User: The target is an ACB domain-containing protein, with this sequence: MPSAEFEEKAKAVSNLKTRPDDDALLKLYGLYKQATVGDNNTDKPGMFDLKGKYKWQAWKDLEGTSQEDAEQQYIAFATELIEKDN

The starting minibinder has this sequence: SFESLLNAKEAVPYILYLYEMAMIKLRQGDIDSSLHYARRAYALYLAKKEYMSPEIVKMLYDRAEEVTEALGYYVIHNFDENVEEFMRDDQ

In silico complex, binder last:
């Protein structure tokens, strides 16, 4: 179960003044899924579901990372993005 | 359509042609047309692949991956969803 701090950071990144670049968005997505669900055991998206493939892979690359560790990594990265948004 | 009438032997060169058109449109910056051609090629491949040799199946799959990777580069640099939309799954 994610912490209150994790949920607070998730809400805060949704309100950033400057949109993070696409690599940052993929990193946020992968860490969010690893923290909330755990390892990616879903099927690969279809060949030409381009966004889905990149999101799926960003999560799959974190296989083996504990939910607690992914949560802490998410918080740290989100905090970095929030601080830069000033 | 014309594509549904092809046998496997006729389909292979046509699939390759459709992927080539996808790459041409991509180089022209026409991402929508590029994707349209690539999806047509892949749909025809899926429809006919059970009648193809394993070597041809692999060759066409690898070609699809090349085209998908090239198109993905442009998509990943052109996401336009906000953070909340991007994080949402279609699940």
């Amino acid at each position: 179960m994610p912490s209150a701090e994790f949920e607070e950071k998730a809400k805060a990144v949704s309100n950033l003044k400057t949109r993070p670049d696409d690599d940052a968005l993929l990193k946020l997505y992968g860490l969010y899924k690893q923290a909330t669900v755990g390892d990616n055991n879903t099927d690969k998206p279809g060949m030409f579901d381009l966004k889905g493939k990149y999101k799926w892979q960003a999560w799959k690359d974190l296989e083996g990372t504990s939910q607690e560790d992914a949560e802490q990594q998410y918080i740290a990265f989100a905090t970095e993005l929030i601080e830069k948004d000033n | 359509s014309f594509e549904s009438l092809l046998n496997a032997k006729e389909a292979v060169p046509y699939i390759l042609y459709l992927y080539e058109m996808a790459m041409i449109k991509l180089r022209q910056g026409d991402i929508d047309s590029s994707l349209h051609y690539a999806r047509r090629a892949y749909a025809l491949y899926l429809a006919k692949k059970e009648y193809m040799s394993p070597e041809i199946v692999k060759m066409l799959y690898d070609r699809a991956e090349e085209v998908t990777e090239a198109l993905g580069y442009y998509v990943i640099h052109n996401f336009d969803e906000n953070v909340e939309e991007f994080m949402r799954d279609d699940q």

How does it sit on the target?

Model: All structures and outcomes here come from computation, not experiment. The binder's second and third helices enclose a target loop carrying M47, F48 and L50, using side chains such as L35, Y42, Y61 and T68. Binder I76 lies against target D22 and Y54. In the fourth helix, V83, F86 and M87 cover a helical target surface around L25, L28 and Y29, and just beyond them binder D89 pairs with target K33.

User: Rate N78→R, F86→I and R88→V as a combined change. Binder N78 has no stable partner, F86 rests on target L25, L26, K51 and K55, and both F86 and R88 make backbone hydrogen bonds to K55.

Model: Most likely neutral for predicted binding, so the starting design stays. I86 touches only target L25, while R78 and V88 find no lasting contact. New polar links from the third helix to target K44, K53 and Y54 may offset the losses.

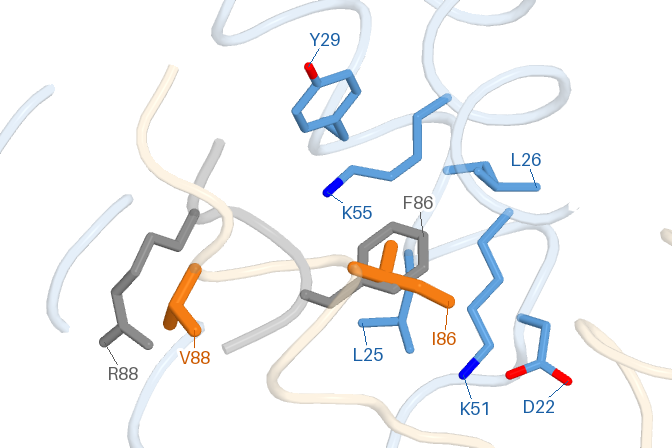
F86→I and R88→V, with old side chains gray, new ones orange, and target residues, including L25, L26 and K55, blue. Dashes in these pictures mark polar contacts in a single prediction; the discussion ignores those that don't recur across predictions.

User: How does a mutant with R39→A, Y42→V and V75→M compare in affinity? Binder R39 lies against target F48 and hydrogen-bonds to its backbone, Y42 covers M47 and F48, and V75 meets L50.

Model: It is predicted to fall short of the start and is dropped. Its placement is too uncertain to describe new contacts. Shrinking two side chains around the target's hydrophobic loop could be responsible, but none of the mutations is isolated.

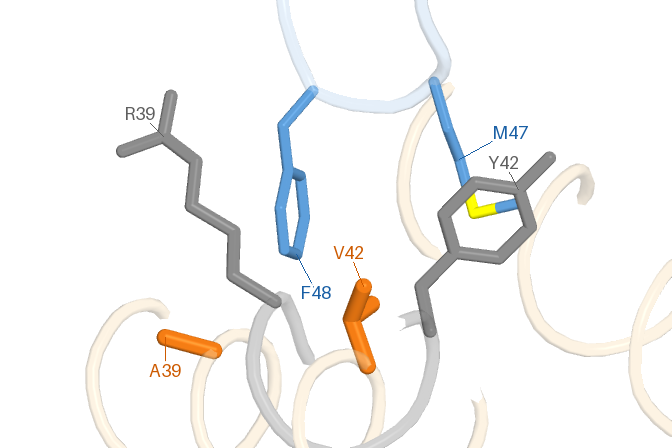
Y42→V and R39→A beside target M47 and F48.

User: Is R39→K alone a poorer binder? It replaces that same second-helix arginine beside target F48.

Model: No, it is predicted to bind better, and becomes the best design so far. K39 still lies against F48, without the hydrogen bond, while binder E65, T68 and E69 gain polar links to target K44, K53 and Y54. Lysine may preserve the nonpolar contact while letting the neighbouring helix settle differently.

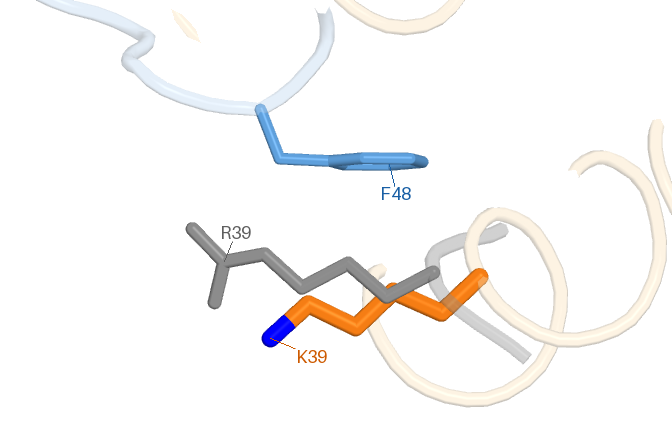
R39→K next to target F48.

User: Would adding V83→Y and R88→L outcompete that design? Binder V83 nestles among target V13, S14, P20 and L25, and R88 has its backbone bond to K55.

Model: No, it would be expected to lose, so neither is kept. L88 retains the backbone bond. Y83 trades target P20 for L28 and hydrogen-bonds to target Y74. The ring may be too bulky for this site, though losing the arginine could also matter.

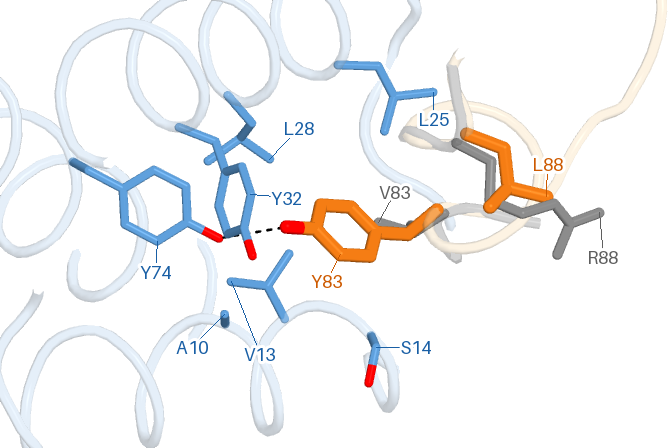
V83→Y and R88→L with target V13, S14, L25, L28 and Y74.

User: Claim: E69→S with Y73→R makes a better binder. In the third helix, E69 contacts target Y54 and makes a backbone bond to it, while Y73 only grazes it. Agree or disagree?

Model: Agree: predicted binding is far better, and both mutations carry forward. S69 keeps the same contacts, while R73 lies against Y54 and forms a salt bridge with target D23. Removing an acid and adding a base plausibly suits the acidic patch at target D22 and D23, though the credit cannot be divided.

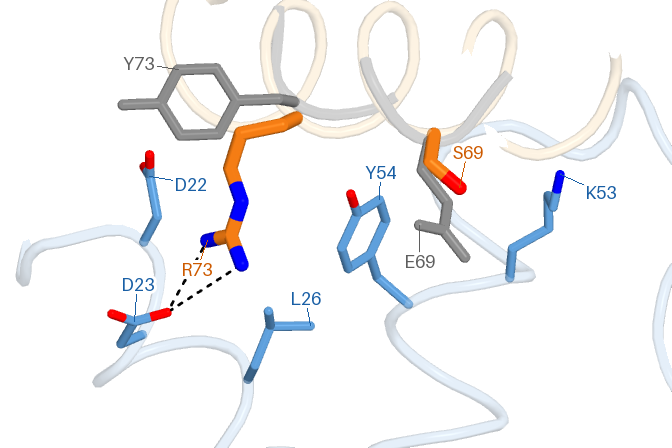
Y73→R and E69→S near target D22, D23 and Y54.

User: Rate R73→Y with V83→E. Binder R73 makes that bridge to target D23, and V83 sits against V13, P20 and L25.

Model: Very harmful, by prediction, so both are rejected. Y73 loses the bridge, and binder I76 and H77 lose contacts with target D22. E83 puts a charge against target V13 and L25. Poorer charge matching and an acid in an oily site probably both contribute.

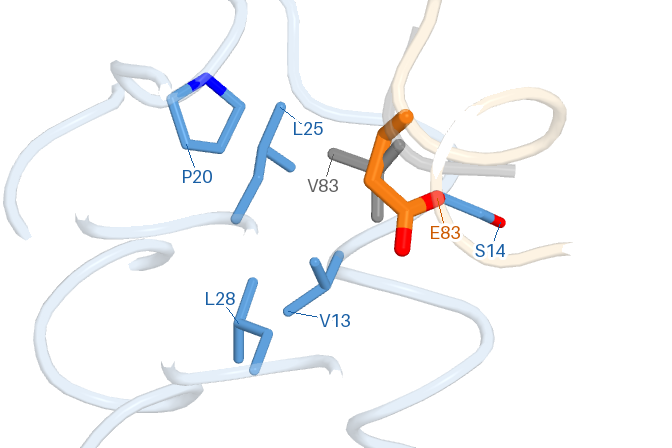
V83→E among target V13, S14, P20 and L25.

User: How does G72→M, E81→W and F86→Y compare with the best design so far? Binder G72 skims target L50 and Y54, E81 has a backbone bond to R19 and a salt bridge to K51, and F86 contacts L25, L26 and K55.

Model: Its modelled affinity falls far short, and it is discarded. M72 presses on target L50, K53 and Y54, W81 spreads over D22, K51, Y54 and K55, and Y86 exchanges K55 for Y29. The binder shifts and loses hydrogen bonds from its T68 and S69, suggesting that the added bulk disturbs the fit.

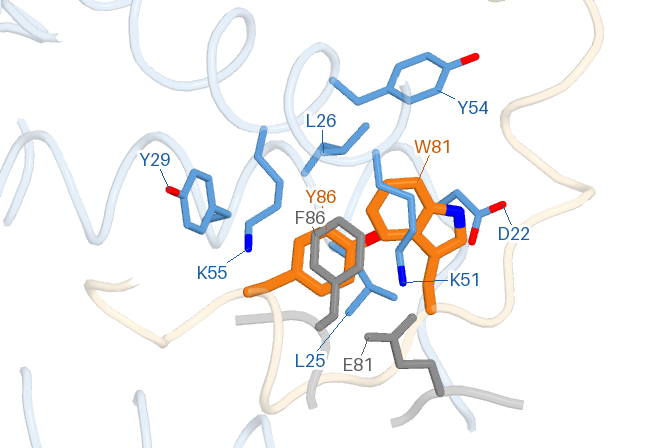
F86→Y and E81→W with target L25, Y29, K51 and K55.

User: Is the mutant with A38→M and E84→T a poorer binder? Binder A38 touches target F48, and E84 only brushes S14.

Model: No, it is computed to be equivalent, and is not adopted. M38 still meets F48, and T84 remains at the edge of S14. The longer side chain at 38 seems to be accommodated without adding anything useful.

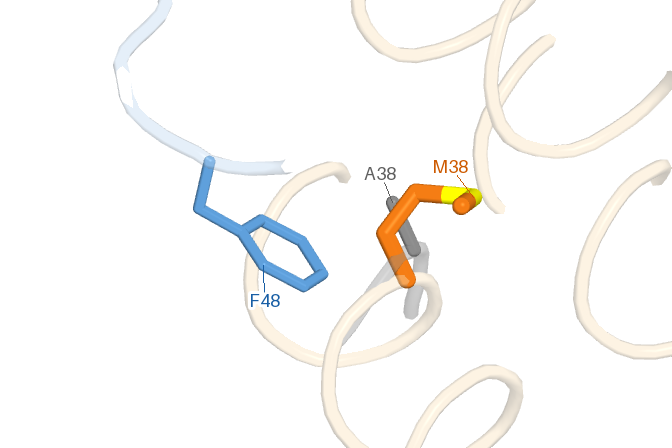
A38→M beside target F48.

User: Would R73→K with E81→R outcompete the best design so far? Binder R73 contacts target D23 and Y54, while E81, in a loop, links to R19 and K51.

Model: Plausibly not; the predictions are evenly matched, so R73 and E81 stay. Both salt bridges disappear, but binder D80 picks up contacts with target R19 and K51, which may compensate. Lysine also preserves the positive charge at 73, which might matter more than a particular bridge.

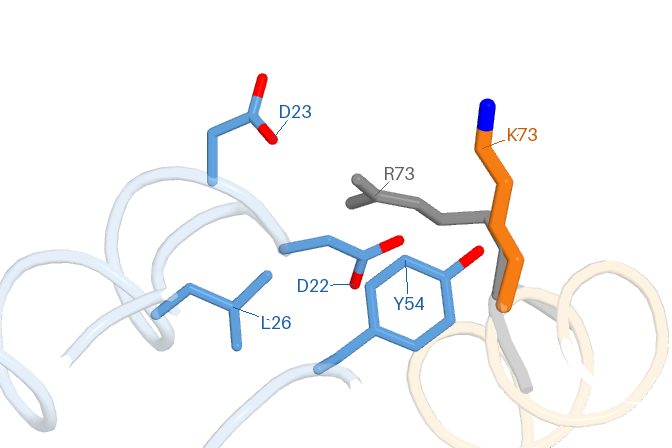
R73→K near target D22, D23 and Y54.

User: Claim: D62→E, T68→A and H77→R improve binding. Binder D62 has no regular partner, T68 sits on target M47 and F48 with hydrogen bonds to the M47 backbone and K53, and H77 hydrogen-bonds to D22. Agree or disagree?

Model: Disagree; predicted binding is far worse, and none is kept. A68 still touches the loop but makes neither hydrogen bond, R77 hardly reaches target D22, and E62 remains unengaged. The lost bonds are a likely cause, with the blame unresolved between positions.

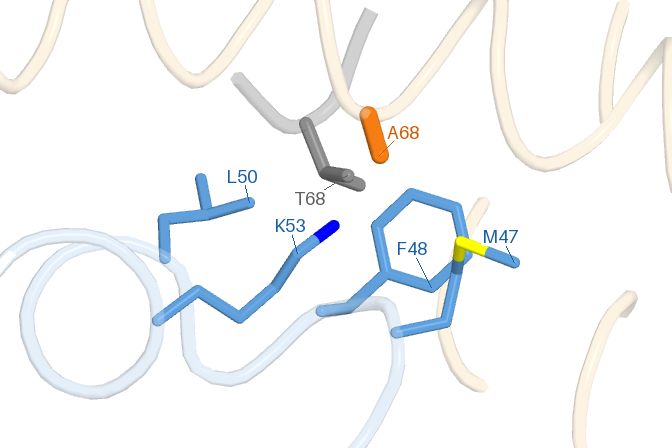
T68→A with target M47, F48, L50 and K53.

User: Rate I31→F, L71→E and E84→S. Binder I31, in the second helix, makes no consistent contact, L71 rests on target L50, and E84 is marginal to S14.

Model: Most likely beneficial, according to the predictions, and this becomes the best design so far. F31 reaches target L50, E71 still lies against it, and S84 hydrogen-bonds to S14. The aromatic ring may extend the hydrophobic cover over the loop, but any of the three could contribute.

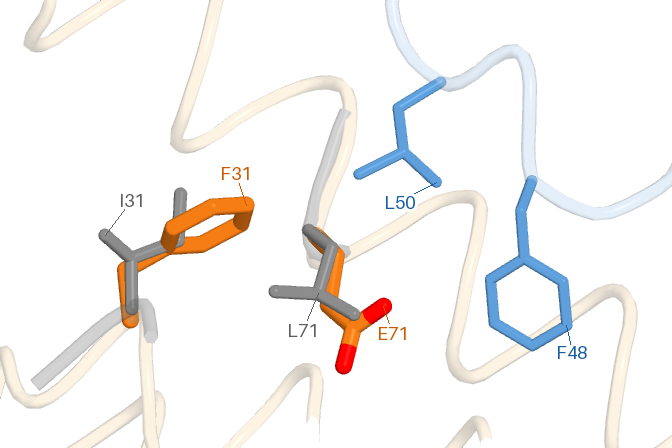
L71→E and I31→F around target F48 and L50.

User: How does D80→V compare with that design? Binder D80 sits in the loop before the fourth helix, scarcely touching target R19.

Model: It is predicted to outperform it, and carries forward. V80 makes a backbone hydrogen bond to R19, while binder V83 gains target L28 and F86 gains Y29, although the S84 bond to target S14 goes. Since valine's side chain cannot hydrogen-bond, it may help by reshaping the loop and seating the next helix.

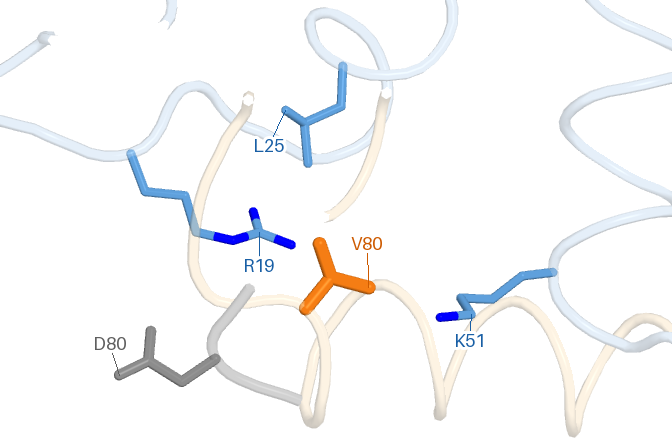
D80→V with target R19, L25 and K51.

User: Is I76→K a poorer binder? Binder I76 lies against target D22, L26 and Y54, with a backbone bond to R19.

Model: Yes, it is expected to be far poorer, so isoleucine stays. K76 still touches L26 and Y54 and forms a salt bridge with target D23, but binder R73 loses its own bridge there, and S69 its bond to Y54. Lysine seems to compete for a partner already taken, in a site that suits a branched hydrophobic residue.

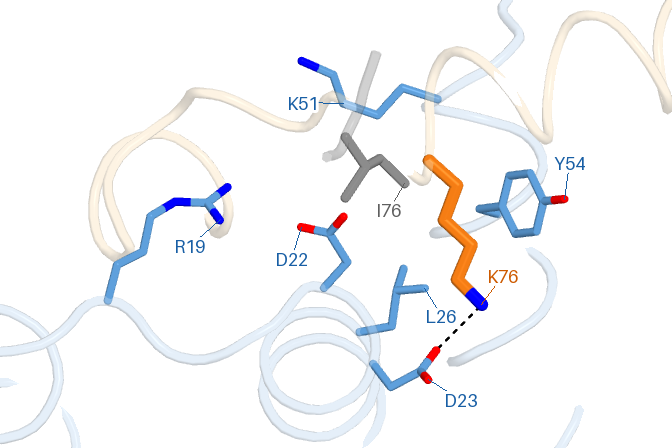
I76→K among target D22, D23, L26 and Y54.

User: Would H77→N, V80→Q and D89→Y outcompete the best design so far? Binder H77 bonds to target D22, V80 to R19, and D89 to both Y29 and K33.

Model: No, it is predicted to lose by a wide margin, and is set aside. N77 has no stable contact, Q80 touches R19 without the backbone bond, and Y89 rests on Y29 with neither hydrogen bond nor salt bridge. Removing several polar anchors together probably explains the drop.

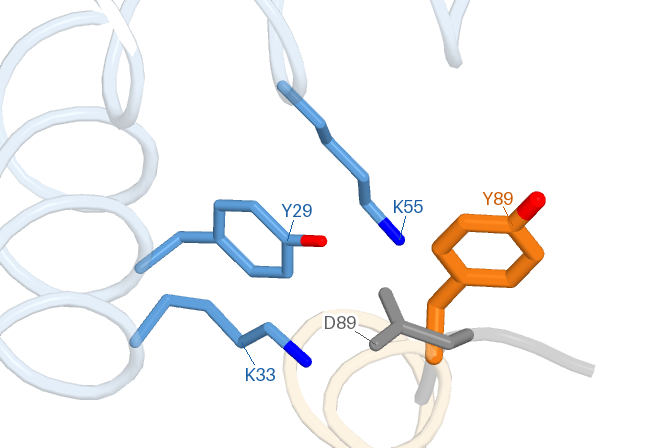
D89→Y beside target Y29, K33 and K55.

User: Claim: T68→Q gives a better binder. Binder T68 now touches target M47, F48 and L50 and hydrogen-bonds to K53. Agree or disagree?

Model: Disagree; modelled binding is worse, and threonine stays. Q68 hydrogen-bonds to both K53 and the M47 backbone, yet it and binder A38 lose contact with target F48. The longer side chain may spoil a close fit that hydrogen bonds cannot replace.

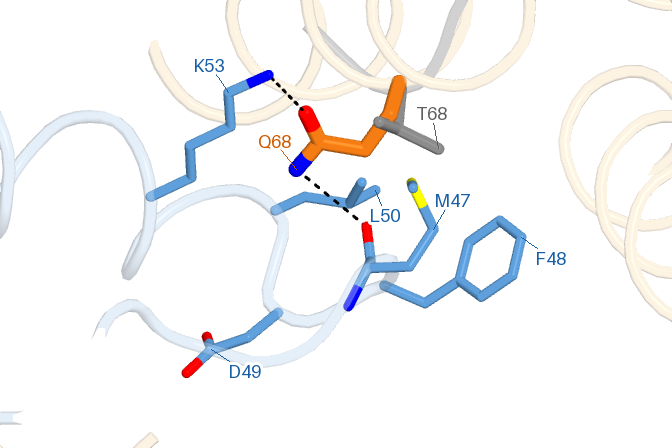
T68→Q against target M47, F48, L50 and K53.

User: Rate Y61→F with E81→W. Binder Y61 rests on target M47, and E81 now only grazes R19.

Model: Most likely neutral in predicted affinity, so the design is unchanged. F61 keeps the M47 contact, suggesting that the hydroxyl is dispensable, and W81 is as peripheral as the glutamate it replaces.

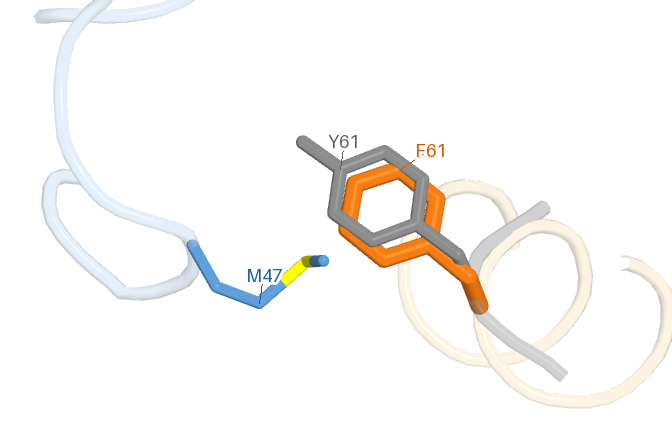
Y61→F next to target M47.

User: How does T68→E compare with the best design so far? It replaces the same binder threonine between target M47, F48, L50 and K53.

Model: Its computed affinity falls far short, and it is rejected. E68 forms a salt bridge with K53 and a hydrogen bond to the F48 backbone, but leaves L50. Binder E65 loses its own K53 bridge and its M47 contact. The bridge thus merely changes hands, probably at the cost of crowding a charge against a hydrophobic loop.

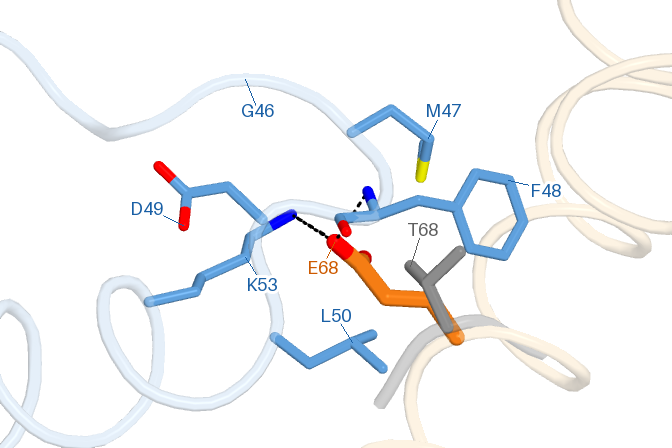
T68→E with target M47, F48, L50 and K53.

User: Which design is best overall?

Model: The one carrying I31→F, R39→K, E69→S, L71→E, Y73→R, D80→V and E84→S. It is predicted to bind far better than the start, with a confidently modelled interface. Its sequence is: SFESLLNAKEAVPYILYLYEMAMIKLRQGDFDSSLHYAKRAYALYLAKKEYMSPEIVKMLYDRAEEVTSAEGRYVIHNFVENVSEFMRDDQ

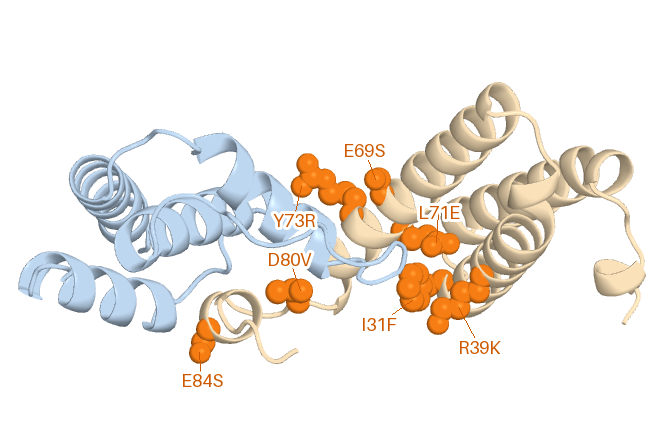
The final complex, with the target pale blue, the binder pale orange, and side chains that differ from the start as orange spheres.

User: What does this target want from a binder?

Model: The predictions favor a largely nonpolar cradle for target M47, F48 and L50, built from binder F31, L35, A38, the stem of K39, Y42 and an aromatic ring at 61. At binder 68 they favor threonine, which is compact enough to fit the loop and can hydrogen-bond to target K53.

Near target D22, D23 and Y54, the preferred combination is a small neutral residue at binder 69, a positive one at 73, isoleucine at 76 and histidine at 77. Valine is favored over aspartate at 80. Hydrophobic V83, F86 and M87 then cover the target's L25 to Y29 surface, with D89 pairing with target K33. Binder position 81 appears tolerant.

The predictions argue against longer or charged side chains at 68 and lysine at 76. Less directly, since those mutations come in groups, they disfavor bulk at 72, bulk or charge at 83, and removing the polar anchors at 77 and 89. A new salt bridge is not expected to help when it displaces an existing one and disturbs the packing around it.